Side-chain replacements in a minibinder against a bacterial DUF4344 metallopeptidase

A phenylalanine on a loop of the bacterial metallopeptidase DUF4344, two positions along from an arginine, marked the site addressed by an 82-residue minibinder. All structures and outcomes described here were computed rather than measured, and real binding may differ.

Target sequence: MPSTLIDNRRRTLLLSPALLLLASPLLHAASTYQKTQVDGWTLMLDQGIQSADAAARAAFMAALTEQLSKLRKLPAHAQSALRSVSIYISSGTYRAFGAQHHPSALWLKEHGYPVEFAGNIEICNWKEFTSMVKSQPCAILHEMAHAYHFQHPELDALIKRAYENAKAAGLYRKVTRDHRPELQEAYALSNHQEYFAELSEAYFGENDFYPYNNVELKKNDAQGYAMLESVWKM

Starting binder sequence: MADPRVRDLHIDSIDEIDGDDQFRRYDARFRFRDGDGDFETVDARVSVDKDNDEVSVKPLNRNGDFDLIPALVAAAEAALLS

The two are predicted to dock like this:
Amino acid sequence: MPSTLIDNRRRTLLLSPALLLLASPLLHAASTYQKTQVDGWTLMLDQGIQSADAAARAAFMAALTEQLSKLRKLPAHAQSALRSVSIYISSGTYRAFGAQHHPSALWLKEHGYPVEFAGNIEICNWKEFTSMVKSQPCAILHEMAHAYHFQHPELDALIKRAYENAKAAGLYRKVTRDHRPELQEAYALSNHQEYFAELSEAYFGENDFYPYNNVELKKNDAQGYAMLESVWKM
Amino acid sequence: MADPRVRDLHIDSIDEIDGDDQFRRYDARFRFRDGDGDFETVDARVSVDKDNDEVSVKPLNRNGDFDLIPALVAAAEAALLS
């Protein structure tokens, strides 16, 4: 199940095997990944970034390295567990951009994605990554929180209970984003998986929605804060 | 196959936003009927590569709407490239 066939939002398009008759070269170029390491994190680079202009590739790698540096805020046991996660760098092959933790091998297979993405993170279009992270200071930490949640399914009930409590208390319905005055519903209300990932950003770093940091989080959602300390084994 | 969890997906609104030399960008609201027949909305950023007109999307719900990418792309292509 891709990280979540979620609650109140959906859904997908089937790609037909008949498309294989048109041109093999596009499939070949998109599916080849080369392994490398940055600060002990495993990256899988597609052909698009491998063959890219060196300055563009360097700018991407600098932005990604900055994002990865924020993972040092996680407790040591969690960093150790998450070292098994690979970060696949794609070039818009699957018509998405942003970053995505992929939980479901079945969904990936049904939609023409590499099944090896299951349990791992994809940066969906490296050419758009630098722009995207300007408004998402902990984008990779967010996806690593999903990966941690995926590795620890026994923690799901605790996370879900904190989410339901926050939702029942009316939290997150009207918050600011990017320190701008306009009020909107926080992304944390989307489902309990996004609640956990968003709160993890605030706890360890900075989130793009209020509460932005752990001081504000503790004040405004004490049960969510306690859940994070329990789940992450702080 | 037609995904029974997603029916009648279409763009409810779409607005061009700042892009750059490589990409045109839009914020769009999509609407569809879920597997229970209830109306759902999804907000996504839409990017069009100026070099080849390829459409890509980023759901604003970072993980949970990723299943929708193929349908969102198809709707955006219909709206922006017709």

In the starting model, binder V57 on strand 4 paired its backbone with that of target R95 and F97. Binder R45, S47 and K58 surrounded the phenylalanine, while binder E54 and E77 formed salt bridges with the arginine. On a nearby target helix, K127 and E128 paired with binder D49 and R25, respectively. Each variant was made from the best binder so far, called the parent.

The first variant combined M1Q, at a terminus with no lasting target contact, and N63A, in a loop where the asparagine hydrogen-bonded to target Q100. Predicted affinity following these replacements turned out about the same, and the parent was kept. In a shifted pose, binder A63 rested against target E194 and binder N61 gained a backbone hydrogen bond to target S190, perhaps offsetting the lost bond.

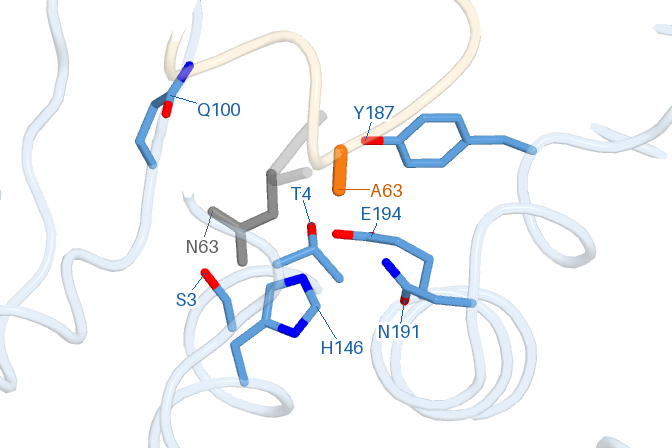
N63A near target Q100, Y187 and E194, with the old side chain in gray, the new one in orange and target residues in blue. In every panel, a dashed line is a polar contact in that particular model; only those that persist from model to model count as bonds in the text.

L60A shortened a loop leucine that grazed target Y187, and the accompanying P70L replaced a helix 1 proline with no regular partner. When both were introduced, the modelled complex was far weaker. The binder could not be placed reliably, so no contacts were available to explain the loss.

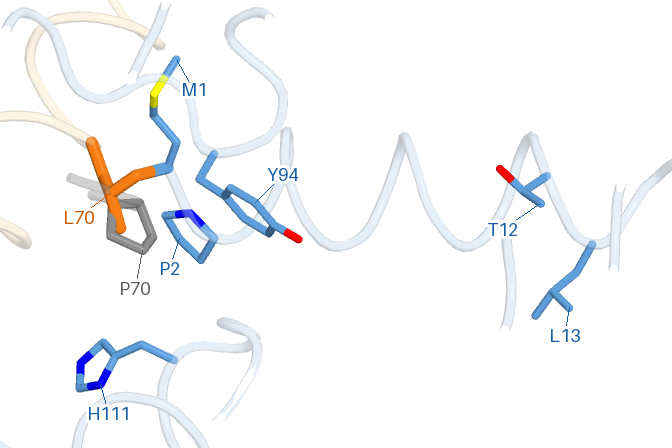
P70L, with target residues including Y94 and H111.

M1Q, at the free terminus, was next paired with F66L, at a loop position lying against target Q100. Their predicted effect was to strengthen binding, and this variant became the parent. Binder L66 touched both Q100 and W107 of the target in a shifted pose. Leucine may have fitted beside the tryptophan more easily than a rigid ring did. Binder Q1 still made no steady contact, but F66L was not tested alone.

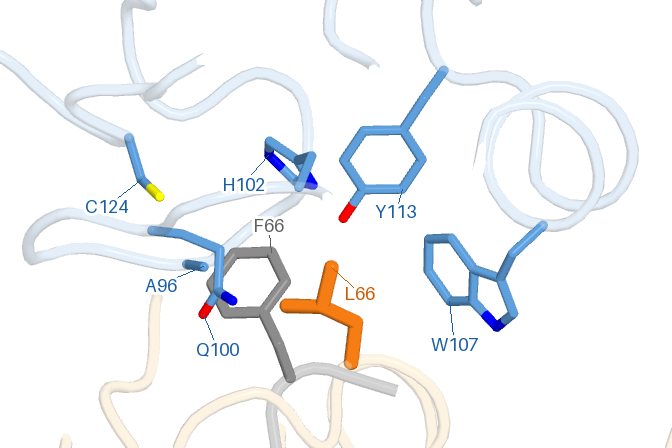
F66L beside target Q100 and W107.

S56F enlarged a strand 4 serine adjoining target R95 and F97, while N63R replaced an asparagine that now hydrogen-bonded to target Y187 and E194. Relative to the parent, computed affinity decreased sharply. Binder F56 additionally reached target G92, but R63 found no partner, and binder V57 lost its backbone bond to target F97. The lost hydrogen bonds may have outweighed the added packing in this setting.

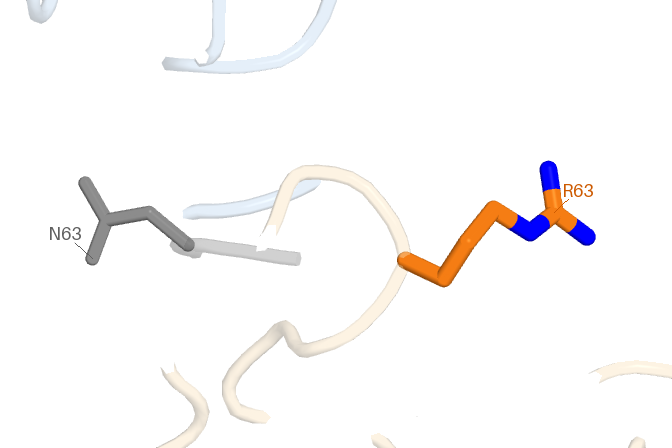
N63R, with the old binder laid onto the new pose and no target residue close enough to draw.

S47F replaced the strand 3 serine that touched target F97 and hydrogen-bonded to E128, and S56A trimmed the serine beside target R95 and F97. Predicted affinity turned out much lower. No dependable pose emerged. A phenyl ring at binder position 47 could not supply the hydroxyl's hydrogen bond and may have crowded target F97.

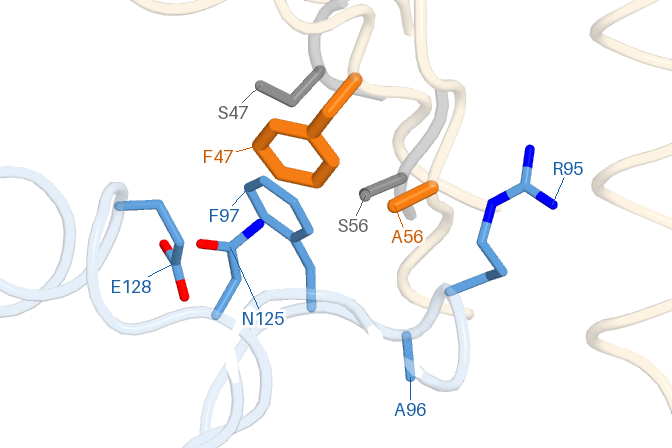
S47F and S56A near target R95, F97 and E128.

The next variant carried F23Q on strand 2, where the ring lay against target K127 and E128, and E54Y on strand 4, where the carboxylate paired with target R95. With these introduced, the complex was expected to be far weaker. The binder adopted a different pose, with its Q23 out of steady contact and its Y54 hydrogen-bonded to target E185. Removing a packing surface and a salt bridge together probably undermined the original arrangement.

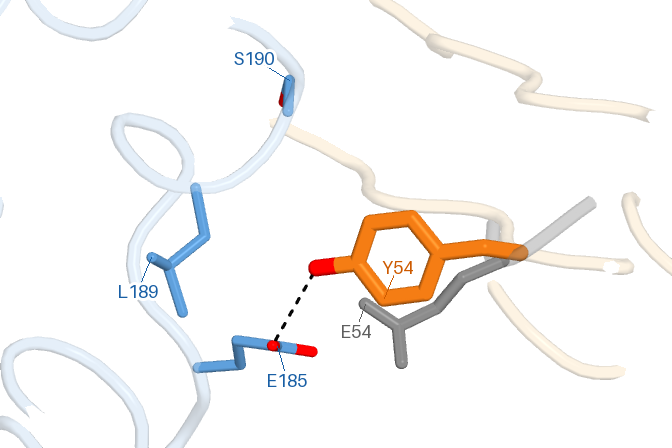
E54Y near target E185, L189 and S190, with the old binder laid onto the new pose.

R25I, D67Q and I69V were made together. Binder R25 on strand 2 had paired with target E128, loop residue D67 had hydrogen-bonded to target W107 and H111, and I69 on helix 1 had touched target R95. Their computed effect was to weaken binding greatly. The binder's placement became uncertain, plausibly because two charged contact residues were removed at once.

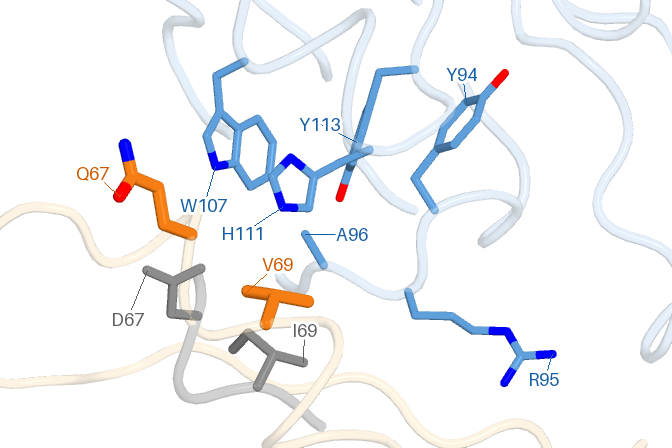
D67Q and I69V near target R95, W107 and H111.

L66N and V73D put polar groups where the binder's loop leucine met target Q100 and W107 and its helix 1 valine met target R95. Predicted affinity fell far below that of the parent, and no reliable pose was found. Although aspartate can pair with arginine, this part of the interface may have needed nonpolar packing more than another charge.

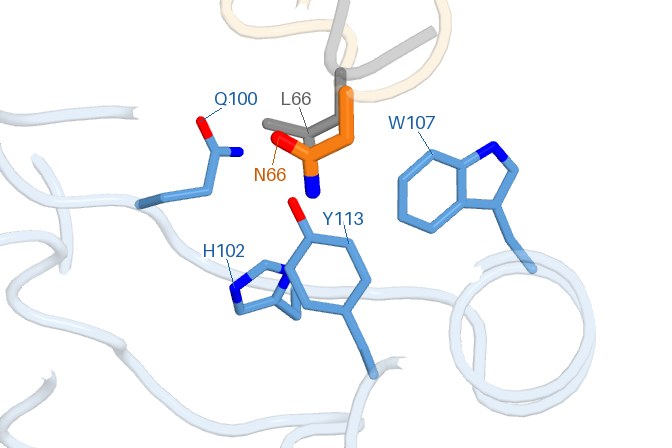
L66N near target Q100 and W107, with the variant laid onto the earlier design's pose.

S56D, beside target R95 and F97, was combined with L60A, where the leucine lightly brushed target R177 and Y187. Modelled affinity turned out much lower, with no well-defined complex. A carboxylate near target F97 and E128 may have been unfavorable, but L60A had appeared in an earlier large loss and could also have been responsible.

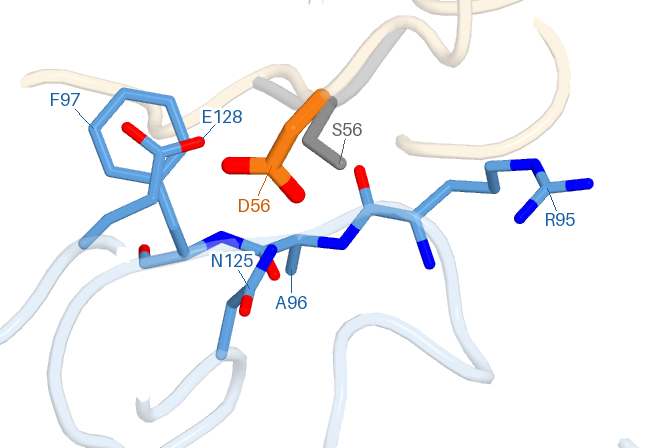
S56D near target R95, F97 and E128, with the variant laid onto the earlier design's pose.

F23Y, S56Y and D67Q altered, in order, the ring against target K127 and E128, the serine beside target R95 and F97, and the aspartate bonded to target W107 and H111. When all were introduced, the predicted complex was far weaker. Binder Y23 moved onto target F97, binder Y56 reached target G92, and binder Q67 touched target W107 without either hydrogen bond. Binder R25 and S47 also lost their bonds to target E128, a likely part of the cost.

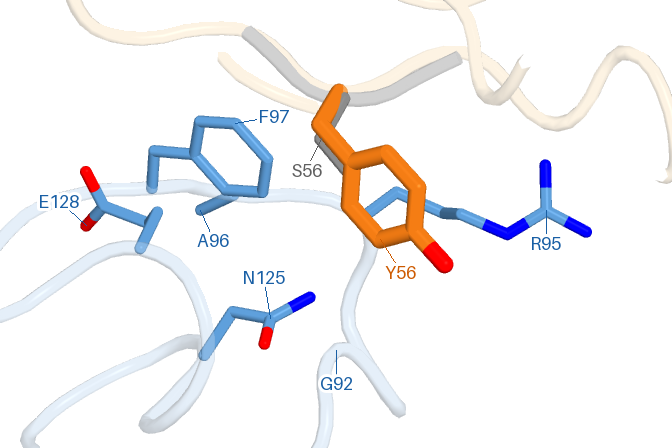
S56Y among target G92, R95 and F97.

K58M replaced a strand 4 lysine that contacted target F97, G98 and M132 and hydrogen-bonded to Q136. With it came R62A, at a loop position skimming target Y187, and N63R, at the asparagine bonded to target Y187 and E194. Together they strengthened predicted binding, and all three were carried forward. Binder M58 stayed on target F97, while A62 made only glancing contacts and R63 no steady ones. The shifted pose brought binder D3 into a hydrogen bond with target H111, although binder L66 left target Q100 and W107. Methionine may have suited the aromatic surface by offering a flexible chain without charge, but these mixed changes did not clearly explain the gain.

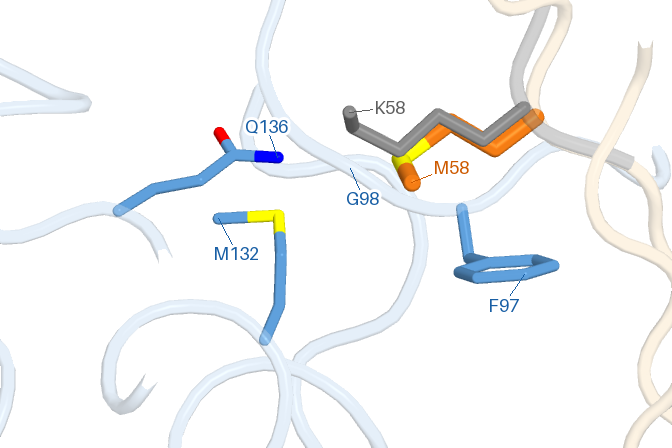
K58M with target F97, G98, M132 and Q136.

R25P removed the arginine that bridged to target E128 and now also bonded to S131, while S56V placed a branched side chain beside target R95, A96 and F97. Against the new parent, expected affinity decreased steeply, and the binder had no trustworthy placement. Proline could not form the salt bridge and, lacking a backbone NH, may also have disrupted strand 2.

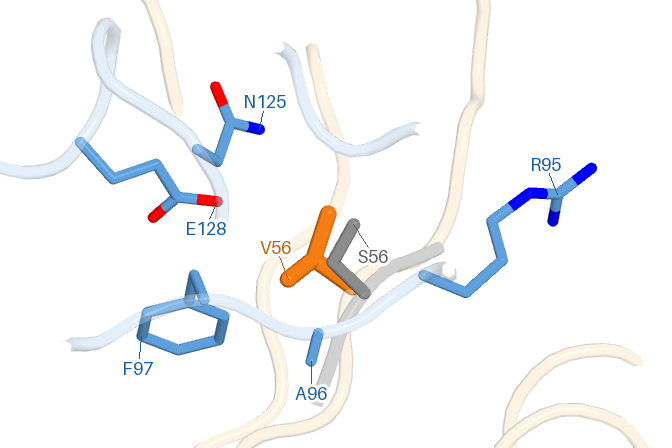
S56V near target R95, A96 and F97, with the variant laid onto the earlier design's pose.

F23Y, at the ring facing target K127 and E128, was then paired with V46Y, at a strand 3 position in marginal contact with target F97. Computed affinity turned out far lower. Binder Y23 kept its packing and hydrogen-bonded to target N125, while binder Y46 remained peripheral. Other contacts were gained, but apparently too little to offset those lost between binder D3, S47 and D49 and target H111, F97 and K127, respectively.

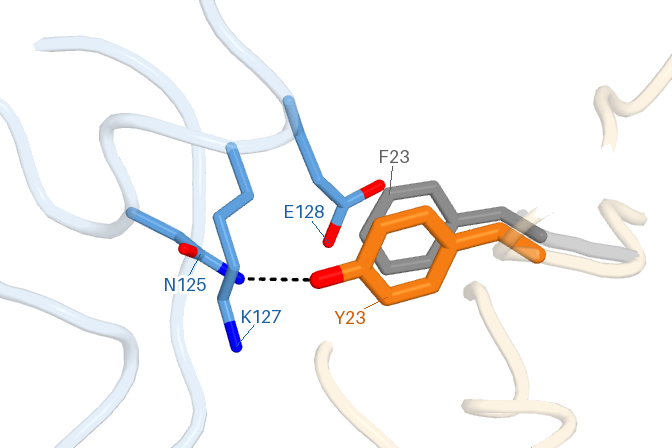
F23Y beside target N125, K127 and E128.

D12L, at a strand 1 position without a steady target contact, was combined with S56F, at the serine lying along target R95, A96 and F97. With this pair introduced, the modelled complex was tighter, and the variant became the parent. Binder F56 lay against target G92, R95 and F97, and binder D20 gained a hydrogen bond to target S131, although the salt bridge to target K127 was lost. The ring plausibly covered the target loop more fully. S56F had fared badly with N63R earlier, but here the backbone pairing survived, suggesting that its value depended on other binder positions, such as 12, 58 or 62.

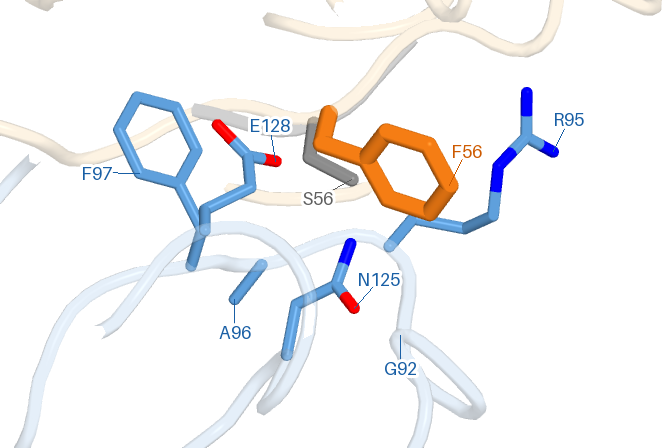
S56F among target G92, R95, A96 and F97.

D65A and D67S replaced two loop aspartates, the first making a backbone hydrogen bond to target W107 and the second touching target W107, H111 and Y113, with a hydrogen bond to the tyrosine. Their predicted effect was to weaken binding. Binder A65 lost steady contact and S67 only grazed target W107, suggesting that the loop had loosened from this aromatic patch.

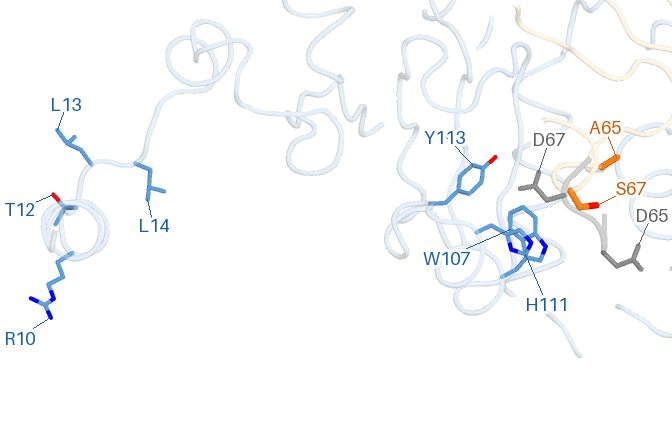
D65A and D67S, with target residues including W107, H111 and Y113.

A62R restored arginine where alanine had brushed target Y187, S190 and N191, and D65L replaced the aspartate linked to target W107. Computed affinity decreased greatly relative to the parent. Binder R62 scarcely reached target Y187, and binder L65 had no stable partner. Hydrogen bonds to target R95, H111 and S131 also disappeared, so the loop changes probably disturbed the wider interface.

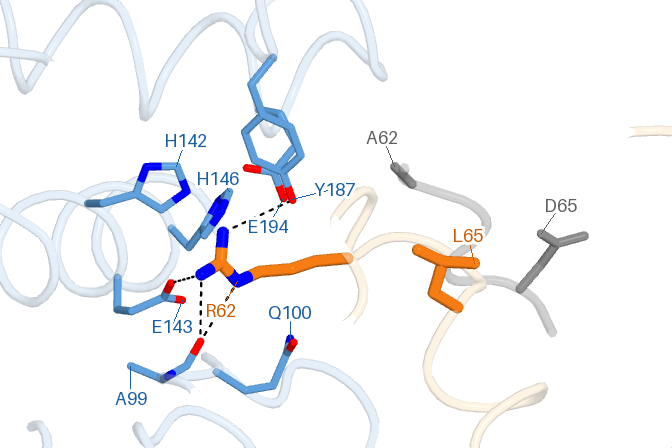
A62R and D65L near target Q100, Y187 and E194, with the old binder laid onto the new pose.

Q22E added a charge to a loop in faint contact with target K127, and D65A again replaced the residue bonded to target W107. Predicted affinity turned out lower. Binder E22 formed no salt bridge, A65 made no lasting contact, and binder D3 and D67 lost contacts with target H111. Every replacement of binder D65 had abolished its backbone bond, hinting that aspartate helped shape the loop, though none was tested alone.

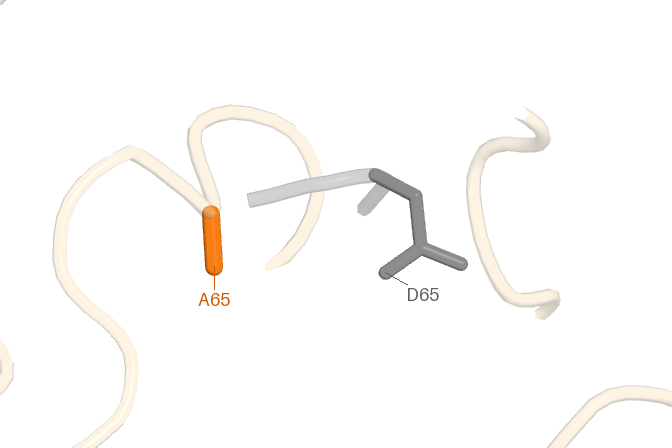
D65A, with the old binder laid onto the new pose and no target residue close enough to draw.

The best design overall carried M1Q, D12L, S56F, K58M, R62A, N63R and F66L. It was predicted to bind far better than the starting binder, and its interface was modelled with confidence.

Final binder sequence: QADPRVRDLHILSIDEIDGDDQFRRYDARFRFRDGDGDFETVDARVSVDKDNDEVFVMPLNARGDLDLIPALVAAAEAALLS

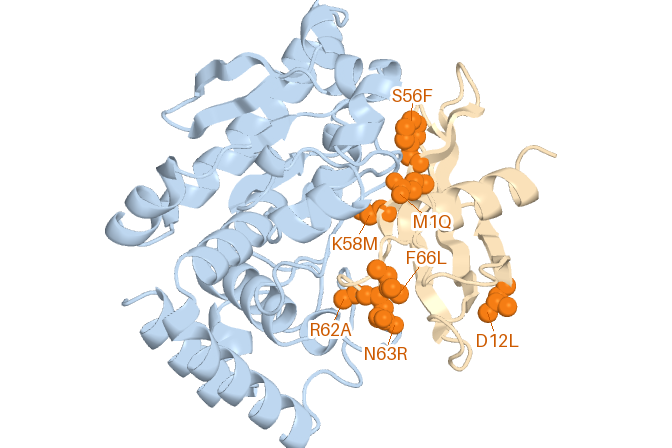
The whole final complex, with the target in pale blue, the binder in pale orange and side chains that differ from the start as orange spheres.

The predictions favored a binder that paired its backbone, through V55 and V57, with the target loop bearing R95 and F97, and then enclosed both side chains. Binder R45, a small S47 and an uncharged M58 surrounded target F97, while nonpolar I69 and V73 and acidic E77 on the binder met target R95. Phenylalanine at binder position 56 spanned both, but was favored only in a variant that preserved the backbone pairing.

On the target helix bearing K127 and E128, the models preferred a binder with phenylalanine at 23, arginine at 25 and a serine hydroxyl at 47, with its D20 reaching target S131. The target patch of W107, H111 and Y113 was best served by binder aspartates at 3, 65 and 67. Because replacements always came in groups, the cautions were inferences. The predictions argued against bulk at binder positions 46 and 47, proline in strand 2, acidic residues at 56 or 73, shortening L60, and giving up the charged partners of target R95 and E128.